User: The target is an EthD family reductase from Actinomycetota: MAKGVFLAFSNAANDQVHEEYNEWYDNVHMKEVLALPGVISARRFKLANAQIMPGDDAGGRNYLALYEVEVENWEDLARVQQQGFADGNITINTDLLQLDPMVQTMVFEEITAETRG
The starting antibody Fv is: VH: DVQLQESGPSLVKPSQTLSLTCSVTGDPKTINFYSWIRKFPGNRLEYMGYVFFFGFTGYNPSLKSRISITRDTSKNQYYLDLNSVTTEDTATYYCANLARGYWGQGTLVTVSA VL: DIVLTQSPATLSVTPGNSVSLSCRASQSVSKYLHWYQQKSHESPRLLIKAASKRMSGIPSRFSGSGSGTDFTLSINSVETEDFGMYFCQQSQELQTTFGGGTKLEIK

The two are predicted to dock like this:
Amino acid sequence: MAKGVFLAFSNAANDQVHEEYNEWYDNVHMKEVLALPGVISARRFKLANAQIMPGDDAGGRNYLALYEVEVENWEDLARVQQQGFADGNITINTDLLQLDPMVQTMVFEEITAETRG
Amino acid sequence: DVQLQESGPSLVKPSQTLSLTCSVTGDPKTINFYSWIRKFPGNRLEYMGYVFFFGFTGYNPSLKSRISITRDTSKNQYYLDLNSVTTEDTATYYCANLARGYWGQGTLVTVSA
Amino acid sequence: DIVLTQSPATLSVTPGNSVSLSCRASQSVSKYLHWYQQKSHESPRLLIKAASKRMSGIPSRFSGSGSGTDFTLSINSVETEDFGMYFCQQSQELQTTFGGGTKLEIK
């Protein structure tokens, strides 16, 4: 079993729908992803108002969903997500999610874990 | 109230490319996965492939060298291109979201000299 | 890929009688087996999703059962509007497949 994180960087479709986008993301989309095999937990983050490099804007994507995952292989994670969309078990609300720039996703395998303590 | 409708030529000559458009209307905001299916004379259904709203595709291996499925999300349109057609490609072509059971009405394409 | 074998190929029935249609998968599809009806000159109509979940608007005389490799669509008291083709479809894999169909016709 390999551990890692699945990251989704996205934004609300426009400035008027941030609240609705976050409510949909928290109450619908995040729960749909959490129900997939191999997804352990989820946390959501908003881009902080200051960045180490002044002017960094995450490519126009103000929100991050971080999912902790545990899988036998990384191809399985991609497959279950694609299957979830195909089956309608995961959905994207295209009225609420910004399409340009498109959501950016990444999967990282955990190589080191330390806790301050 | 989502509606799918296929459009394109009804007659294509052998060796040409068959190009079809699936137009999606109504409120498709949570429908993110679209498939092309064809029905041959004799009522056999064949799954051709899919496109995910964000661009991922998958194709039936028997068609992989000849098929391309694309999309234009700003128009809510999804496209099928099937290259190098023969008379064996004569069928009724459907676009669908299989998860919700939404199908277009289908368009008959005849491949004939 | 997963082969779905439907039997019988043709089923003749007098309206009012009950019938069962079989779909057998070449490997387990769990409960990811769906049933469609297609009448002449119409698009396929999803009847049963996930082996046994009847879709909204589908008459209660239709029911589905099974899991794994063996699935059954039952029609109690067939009505004249029920004649046509019936297909099963698996979604266990993204490479979805359809069965060869059963033609339900008047006896």
């Amino acid at each position: 079993m390999a551990k890692g994180v699945f990251l989704a960087f996205s934004n609300a479709a426009n400035d008027q729908v941030h609240e609705e986008y976050n409510e949909w993301y928290d109450n619908v989309h995040m729960k749909e992803v959490l129900a997939l095999p191999g997804v352990i937990s989820a946390r959501r983050f908003k881009l902080a108002n200051a960045q180490i490099m002044p002017g960094d804007d995450a490519g126009g994507r103000n929100y991050l969903a971080l999912y902790e995952v545990e899988v036998e292989n990384w191809e399985d994670l991609a497959r279950v997500q694609q299957q979830g969309f195909a089956d309608g078990n995961i959905t994207i609300n295209t009225d609420l999610l910004q399409l340009d720039p498109m959501v950016q996703t990444m999967v990282f395998e955990e190589i080191t874990a330390e806790t301050r303590g | 109230d989502v509606q799918l409708q296929e459009s394109g030529p009804s007659l294509v000559k052998p060796s040409q490319t068959l190009s079809l458009t699936c137009s999606v209307t109504g409120d498709p905001k949570t429908i993110n996965f679209y498939s092309w299916i064809r029905k041959f004379p004799g009522n056999r259904l064949e799954y051709m492939g899919y496109v995910f709203f964000f661009g991922f595709t998958g194709y039936n291996p028997s068609l992989k060298s000849r098929i391309s499925i694309t999309r234009d999300t700003s128009k809510n349109q999804y496209y099928l291109d099937l290259n190098s057609v023969t008379t064996e490609d004569t069928a009724t072509y459907y676009c669908a979201n299989l998860a919700r059971g939404y199908w277009g009405q289908g368009t008959l394409v005849t491949v004939s000299a | 890929d997963i082969v779905l074998t439907q039997s019988p190929a043709t089923l003749s029935v007098t309206p009012g009688n009950s019938v069962s249609l079989s779909c057998r998968a070449s490997q387990s599809v769990s409960k990811y087996l769906h049933w469609y009806q297609q009448k002449s000159h119409e698009s396929p109509r999803l009847l049963i999703k996930a082996a046994s979940k009847r879709m909204s608007g589908i008459p209660s005389r239709f029911s589905g059962s099974g899991s794994g490799t063996d699935f059954t669509l039952s029609i109690n008291s067939v009505e004249t509007e029920d004649f046509g083709m019936y297909f099963c479809q698996q979604s266990q894999e993204l490479q979805t497949t359809f069965g060869g169909g059963t033609k339900l016709e008047i006896k």
Where do they meet?

Expert: The site spans the target's helical stretch from Gln82 to Asp87 and the following loop residues through Val103. Every structure is predicted, and every effect comes from comparing computed interfaces, with nothing measured. Numbering is sequential along each chain, and binder residues carry VH or VL. Each round modifies the template, meaning the best design so far.

User: What do VH F53H and F54V do?

Expert: The design ranks far lower. VH Phe53 lies against target Thr94 and Leu99, and VH Phe54 against Ile92, Leu97, Met102 and Val103. The variant cannot be placed reliably, but a polar ring and a short valine may cover this greasy patch poorly.

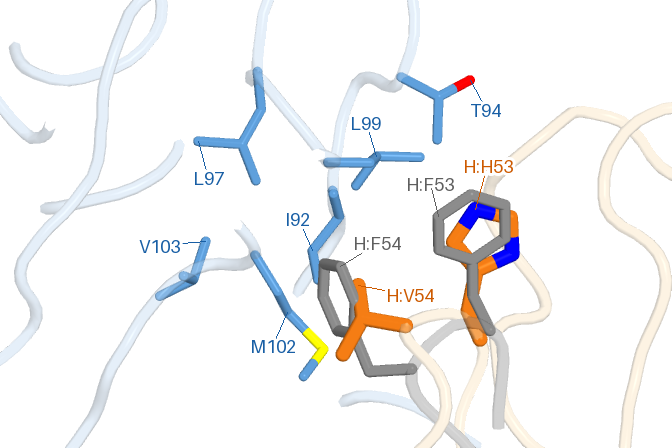
VH F53H and F54V, old side chains gray and new orange, with target Ile92, Leu99 and Met102 in blue. These views use one predicted model apiece and draw its polar contacts as dashes; only those that persist from model to model count as bonds in the text.

User: And VH T30I with VL S91I?

Expert: Predicted binding diminishes sharply. VH Thr30 rests on target Thr91 and Asn93, while the VL Ser91 backbone hydrogen-bonds to Gln83. Isoleucine might crowd either polar spot, though no dependable complex emerges to show it.

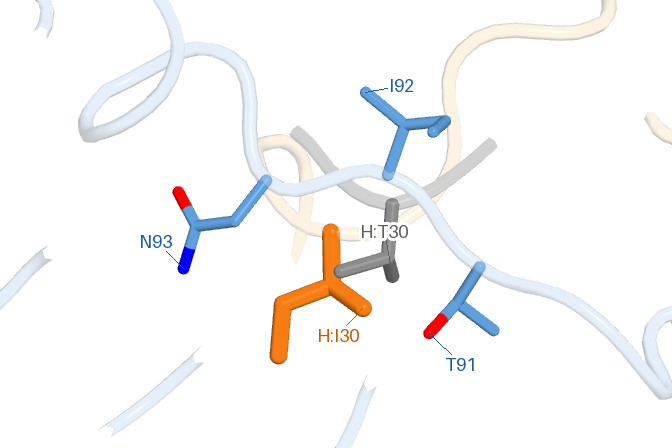
VH T30I beside target Thr91, Ile92 and Asn93.

User: How about VH F33E and VL K49R?

Expert: They rank much lower. VH Phe33 covers target Phe85 and Ala86, and VL Lys49 grazes Asp87. The new arrangement is uncertain, but a charge against that nonpolar helix face is plausibly costly.

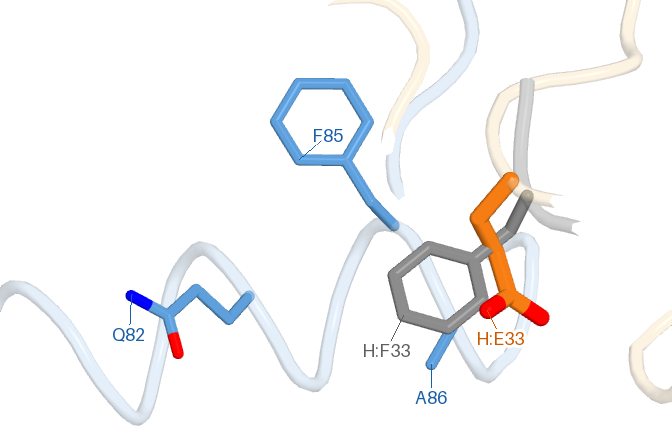
VH F33E with target Gln82, Phe85 and Ala86.

User: What follows from VH K29F and Y50F?

Expert: A far lower rank. VH Lys29 lies along target Asn93 and Asp95 and makes backbone hydrogen bonds with Thr94; VH Tyr50 has no consistent contact. Losing a positive charge near Asp95 may matter, but the variant's placement is unresolved.

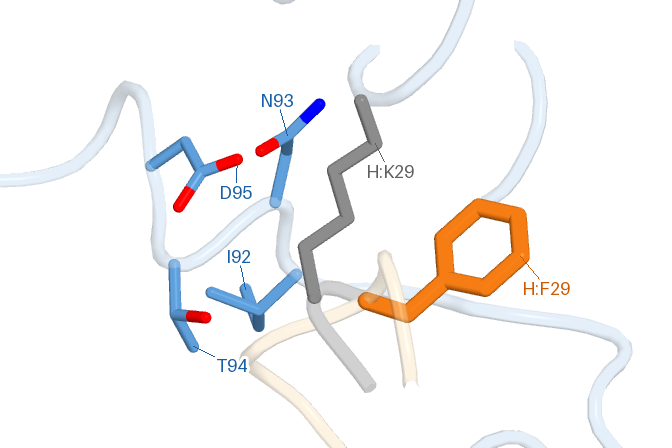
VH K29F overlaid on the template's pose, near target Asn93, Thr94 and Asp95.

User: VH D27N with T30D?

Expert: The rank is about level. VH Asn27 removes a like-charge pairing with target Asp95, while VH Asp30 only brushes Thr91 and Ile92, where threonine sat against Thr91 and Asn93. The effects may cancel or both be small. The template stays.

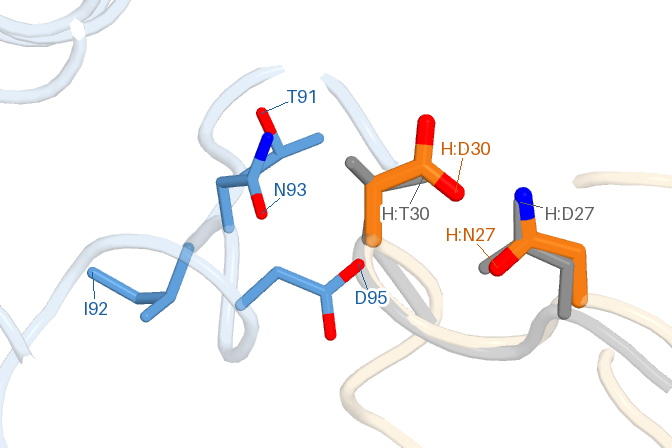
VH D27N and T30D near target Thr91, Asn93 and Asp95.

User: What about VH K29H and N32Y?

Expert: This pair is predicted to diminish binding greatly. It replaces VH Lys29, beside target Thr94, and VH Asn32, which touches Ile92 and hydrogen-bonds to its backbone. Rings may disrupt this close fit, although the variant has no trustworthy geometry.

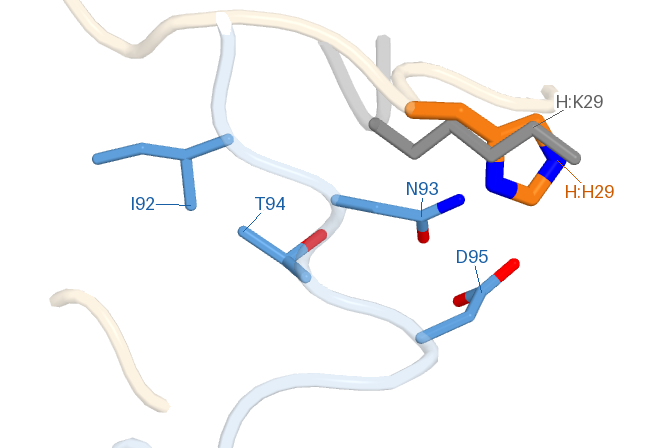
VH K29H alongside target Asn93, Thr94 and Asp95.

User: And VH F33W with F54L?

Expert: This design ranks higher and becomes the template. VH Trp33 keeps target Phe85 and Ala86 and, in this model, reaches Gln82. VH Leu54 keeps Met102 and Val103 but gives up Ile92 and Leu97. The broader indole may cover the helix better while leucine preserves a hydrophobic contact, but neither swap is isolated.

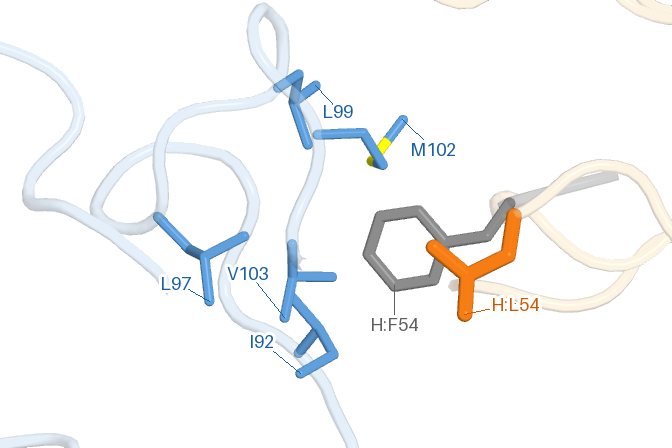
VH F54L among target Ile92, Leu97, Met102 and Val103.

User: How do VH T30P and N32T fare?

Expert: They rank far lower. VH Pro30 trades target Thr91 and Asn93 for a glancing touch on Ile92, and VH Thr32 loses asparagine's hold on Ile92. VH Lys29 also loses its Asn93 contact and Thr94 hydrogen bonds, suggesting that rigid proline, shorter threonine or both displace CDR-H1.

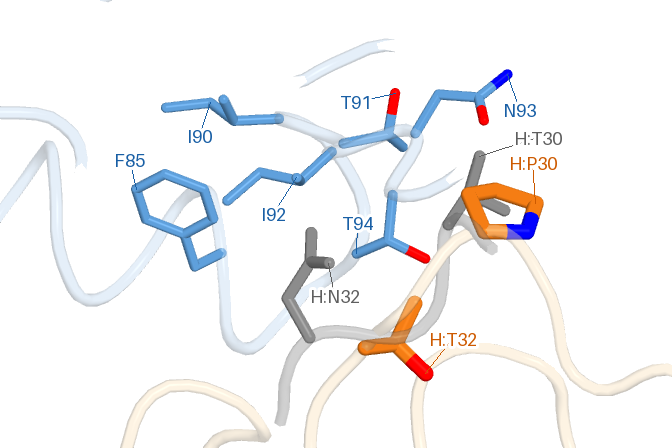
VH T30P and N32T facing target Thr91 through Thr94.

User: What about VH T30N and F53I?

Expert: These swaps are predicted to boost binding, and both join the template. VH Asn30 skims target Thr91 through Asn93, more loosely than threonine. VH Ile53 touches Ile92 alone, where phenylalanine also reached Leu99 and Met102. Meanwhile VH Leu54 gains Ile92 and framework VH Thr73 meets Leu99, so the smaller side chain may let its neighbors settle closer.

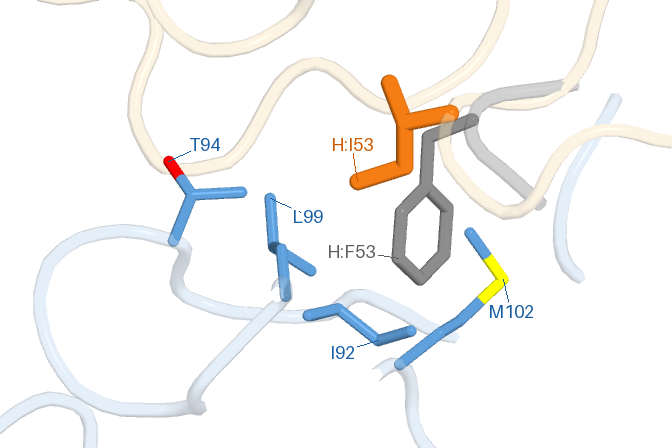
VH F53I with target Ile92, Leu99 and Met102.

User: VH N32I and F52W?

Expert: The result ranks much lower. VH Ile32 and Trp52 each touch target Phe85 and Ile92, and VH Lys29 gains a salt bridge to Asp95. However, the hydrogen bonds to Ile92 and Thr94 vanish, as does VH Ile53's contact. Extra packing apparently cannot replace that pairing with the loop.

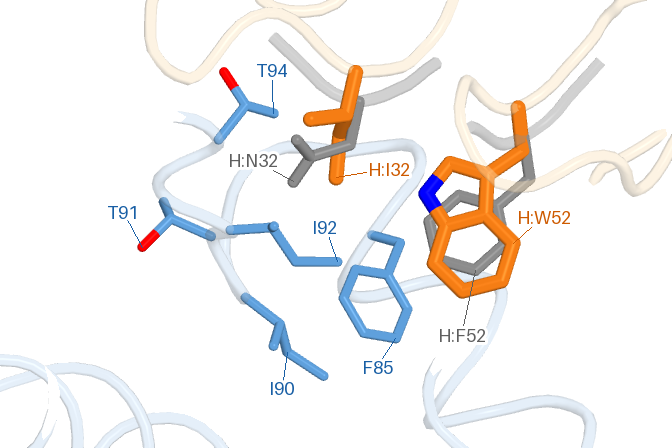
VH N32I and F52W beside target Phe85, Ile92 and Thr94.

User: What happens with VH F52V and L54Y?

Expert: Modelled binding diminishes steeply. VH Val52 no longer reaches target Phe85, though VH Tyr54 adds it to leucine's contacts. VH Phe56 also leaves Gln82, and VH Thr73 leaves Leu99. A neighboring ring seems a poor substitute for VH Phe52, or may itself shift the fit.

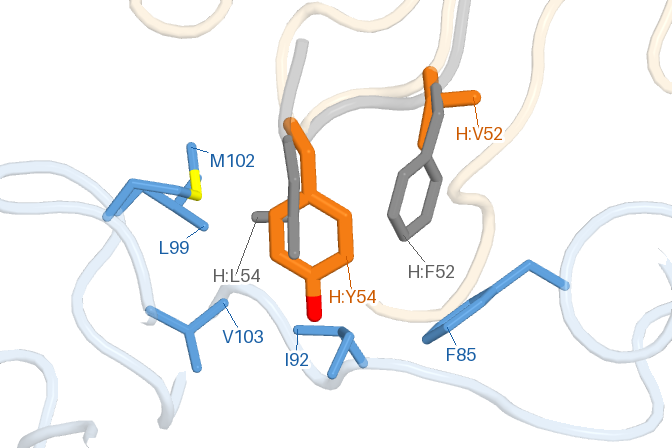
VH F52V and L54Y near target Phe85, Ile92 and Met102.

User: And VL Y32R with E93D?

Expert: The rank hardly moves, so the template stands. VL Arg32 forms a salt bridge with target Asp87 where tyrosine had no lasting contact, and VL Asp93 grazes Gln83 as glutamate did. The bridge may only repay the cost of shedding water.

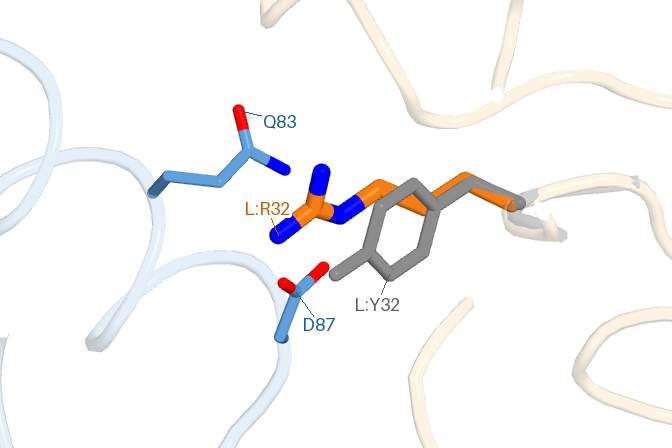
VL Y32R with target Gln83 and Asp87.

User: What if VL Y32R comes with K31D?

Expert: Again the rank is essentially unchanged, and neither swap is kept. VL position 31 makes no stable contact either way, and VL Arg32 now merely brushes target Asp87, suggesting the salt bridge is easily lost.

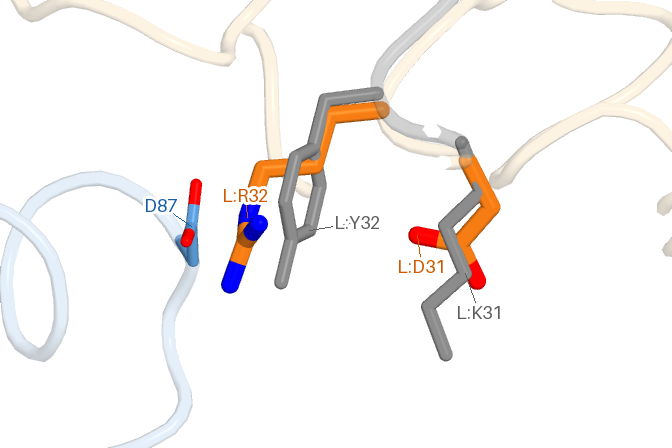
VL K31D and Y32R with target Asp87.

User: How about VL S91T and L94F?

Expert: That round ranks lower. VL Thr91 loses serine's backbone hydrogen bond to target Gln83, while VL Phe94 meets Gln82 and Gln83 just as leucine did. Added bulk may nudge CDR-L3 out of position.

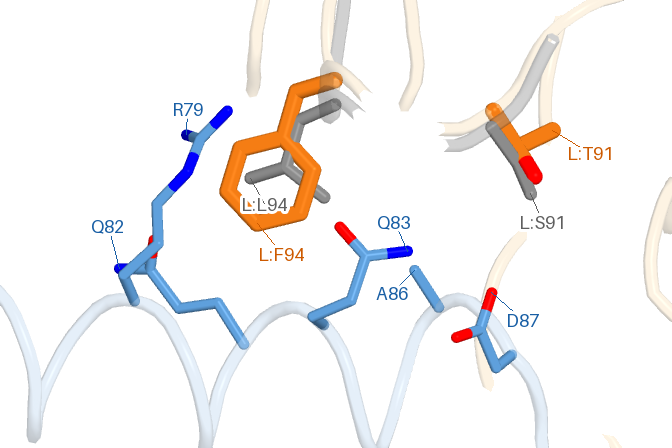
VL S91T and L94F facing target Gln82 and Gln83.

User: VH L54R with VL L94A?

Expert: Binding is expected to diminish greatly. VH Leu54 sits against target Ile92, Met102 and Val103, and VL Leu94 against Gln82 and Gln83. No reliable complex results; charge in the hydrophobic patch and lost helix coverage are both plausible causes.

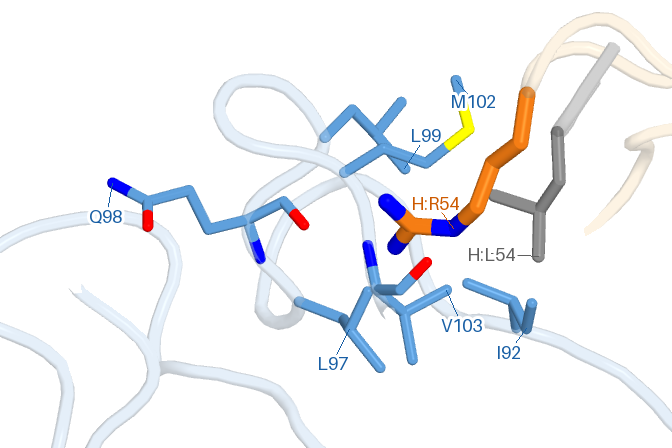
VH L54R overlaid on the template's pose, near target Ile92, Met102 and Val103.

User: And VH W33F with A99G?

Expert: The pair ranks lower. VH Phe33 retains target Phe85 and Ala86, but VH Gly99 only skims Asp87, which alanine leaned on. VH Ile53, Phe56 and Thr73 lose their contacts, and new VL hydrogen bonds to Gln83 and Asp87 apparently fail to compensate. The smaller side chains may let the Fv shift.

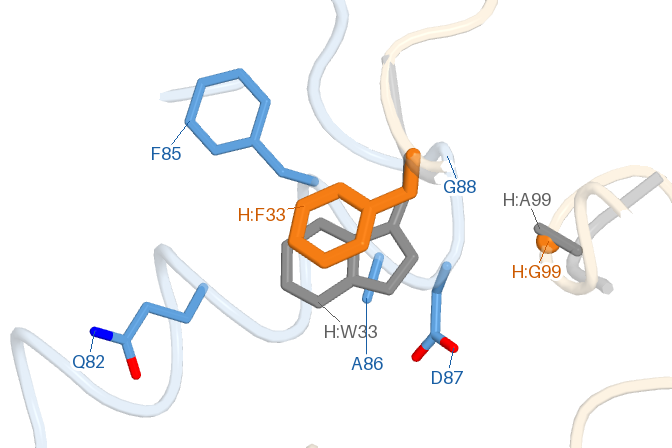
VH W33F and A99G beside target Phe85, Ala86 and Asp87.

User: Which design is best overall?

Expert: The template carrying VH T30N, F33W, F53I and F54L, which ranks far higher than the start and has a confidently predicted interface: VH: DVQLQESGPSLVKPSQTLSLTCSVTGDPKNINWYSWIRKFPGNRLEYMGYVFILGFTGYNPSLKSRISITRDTSKNQYYLDLNSVTTEDTATYYCANLARGYWGQGTLVTVSA VL: DIVLTQSPATLSVTPGNSVSLSCRASQSVSKYLHWYQQKSHESPRLLIKAASKRMSGIPSRFSGSGSGTDFTLSINSVETEDFGMYFCQQSQELQTTFGGGTKLEIK

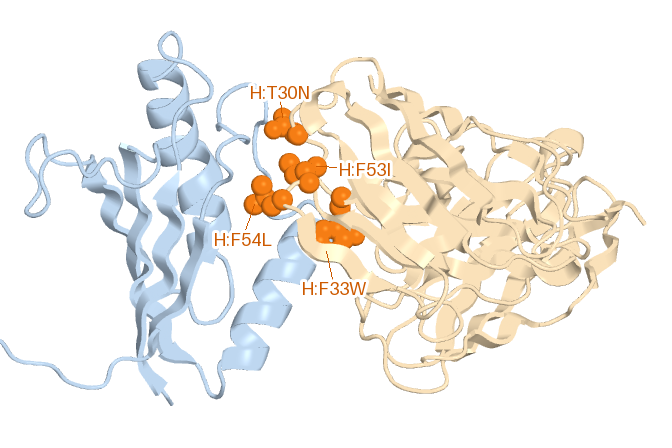
The whole complex, target pale blue and binder pale orange, with VH T30N, F33W, F53I and F54L as orange spheres.

User: What does this target want from a binder?

Expert: The predictions favor hydrogen bonds along the target loop, with nonpolar cover beside them. VH Lys29 pairs through its backbone with target Thr94, and the small amide of VH Asn32 bonds to the Ile92 backbone. Aromatic VH Trp33 and Phe52 cover Phe85, while aliphatic VH Ile53 and Leu54 suit the patch of Ile92, Met102 and Val103. On the helix, VH Ala99 meets Asp87, and small VL Ser91 and hydrophobic VL Leu94 engage Gln83.

Because swaps come in pairs, single-position preferences remain inferences. The predictions disfavor replacing VH Lys29, Asn32 or Phe52, putting charge at VH 33 or 54, and enlarging VL Ser91. An added charge near target Asp87 brings no evident gain, and extra contacts do not appear worth losing the loop's hydrogen bonds.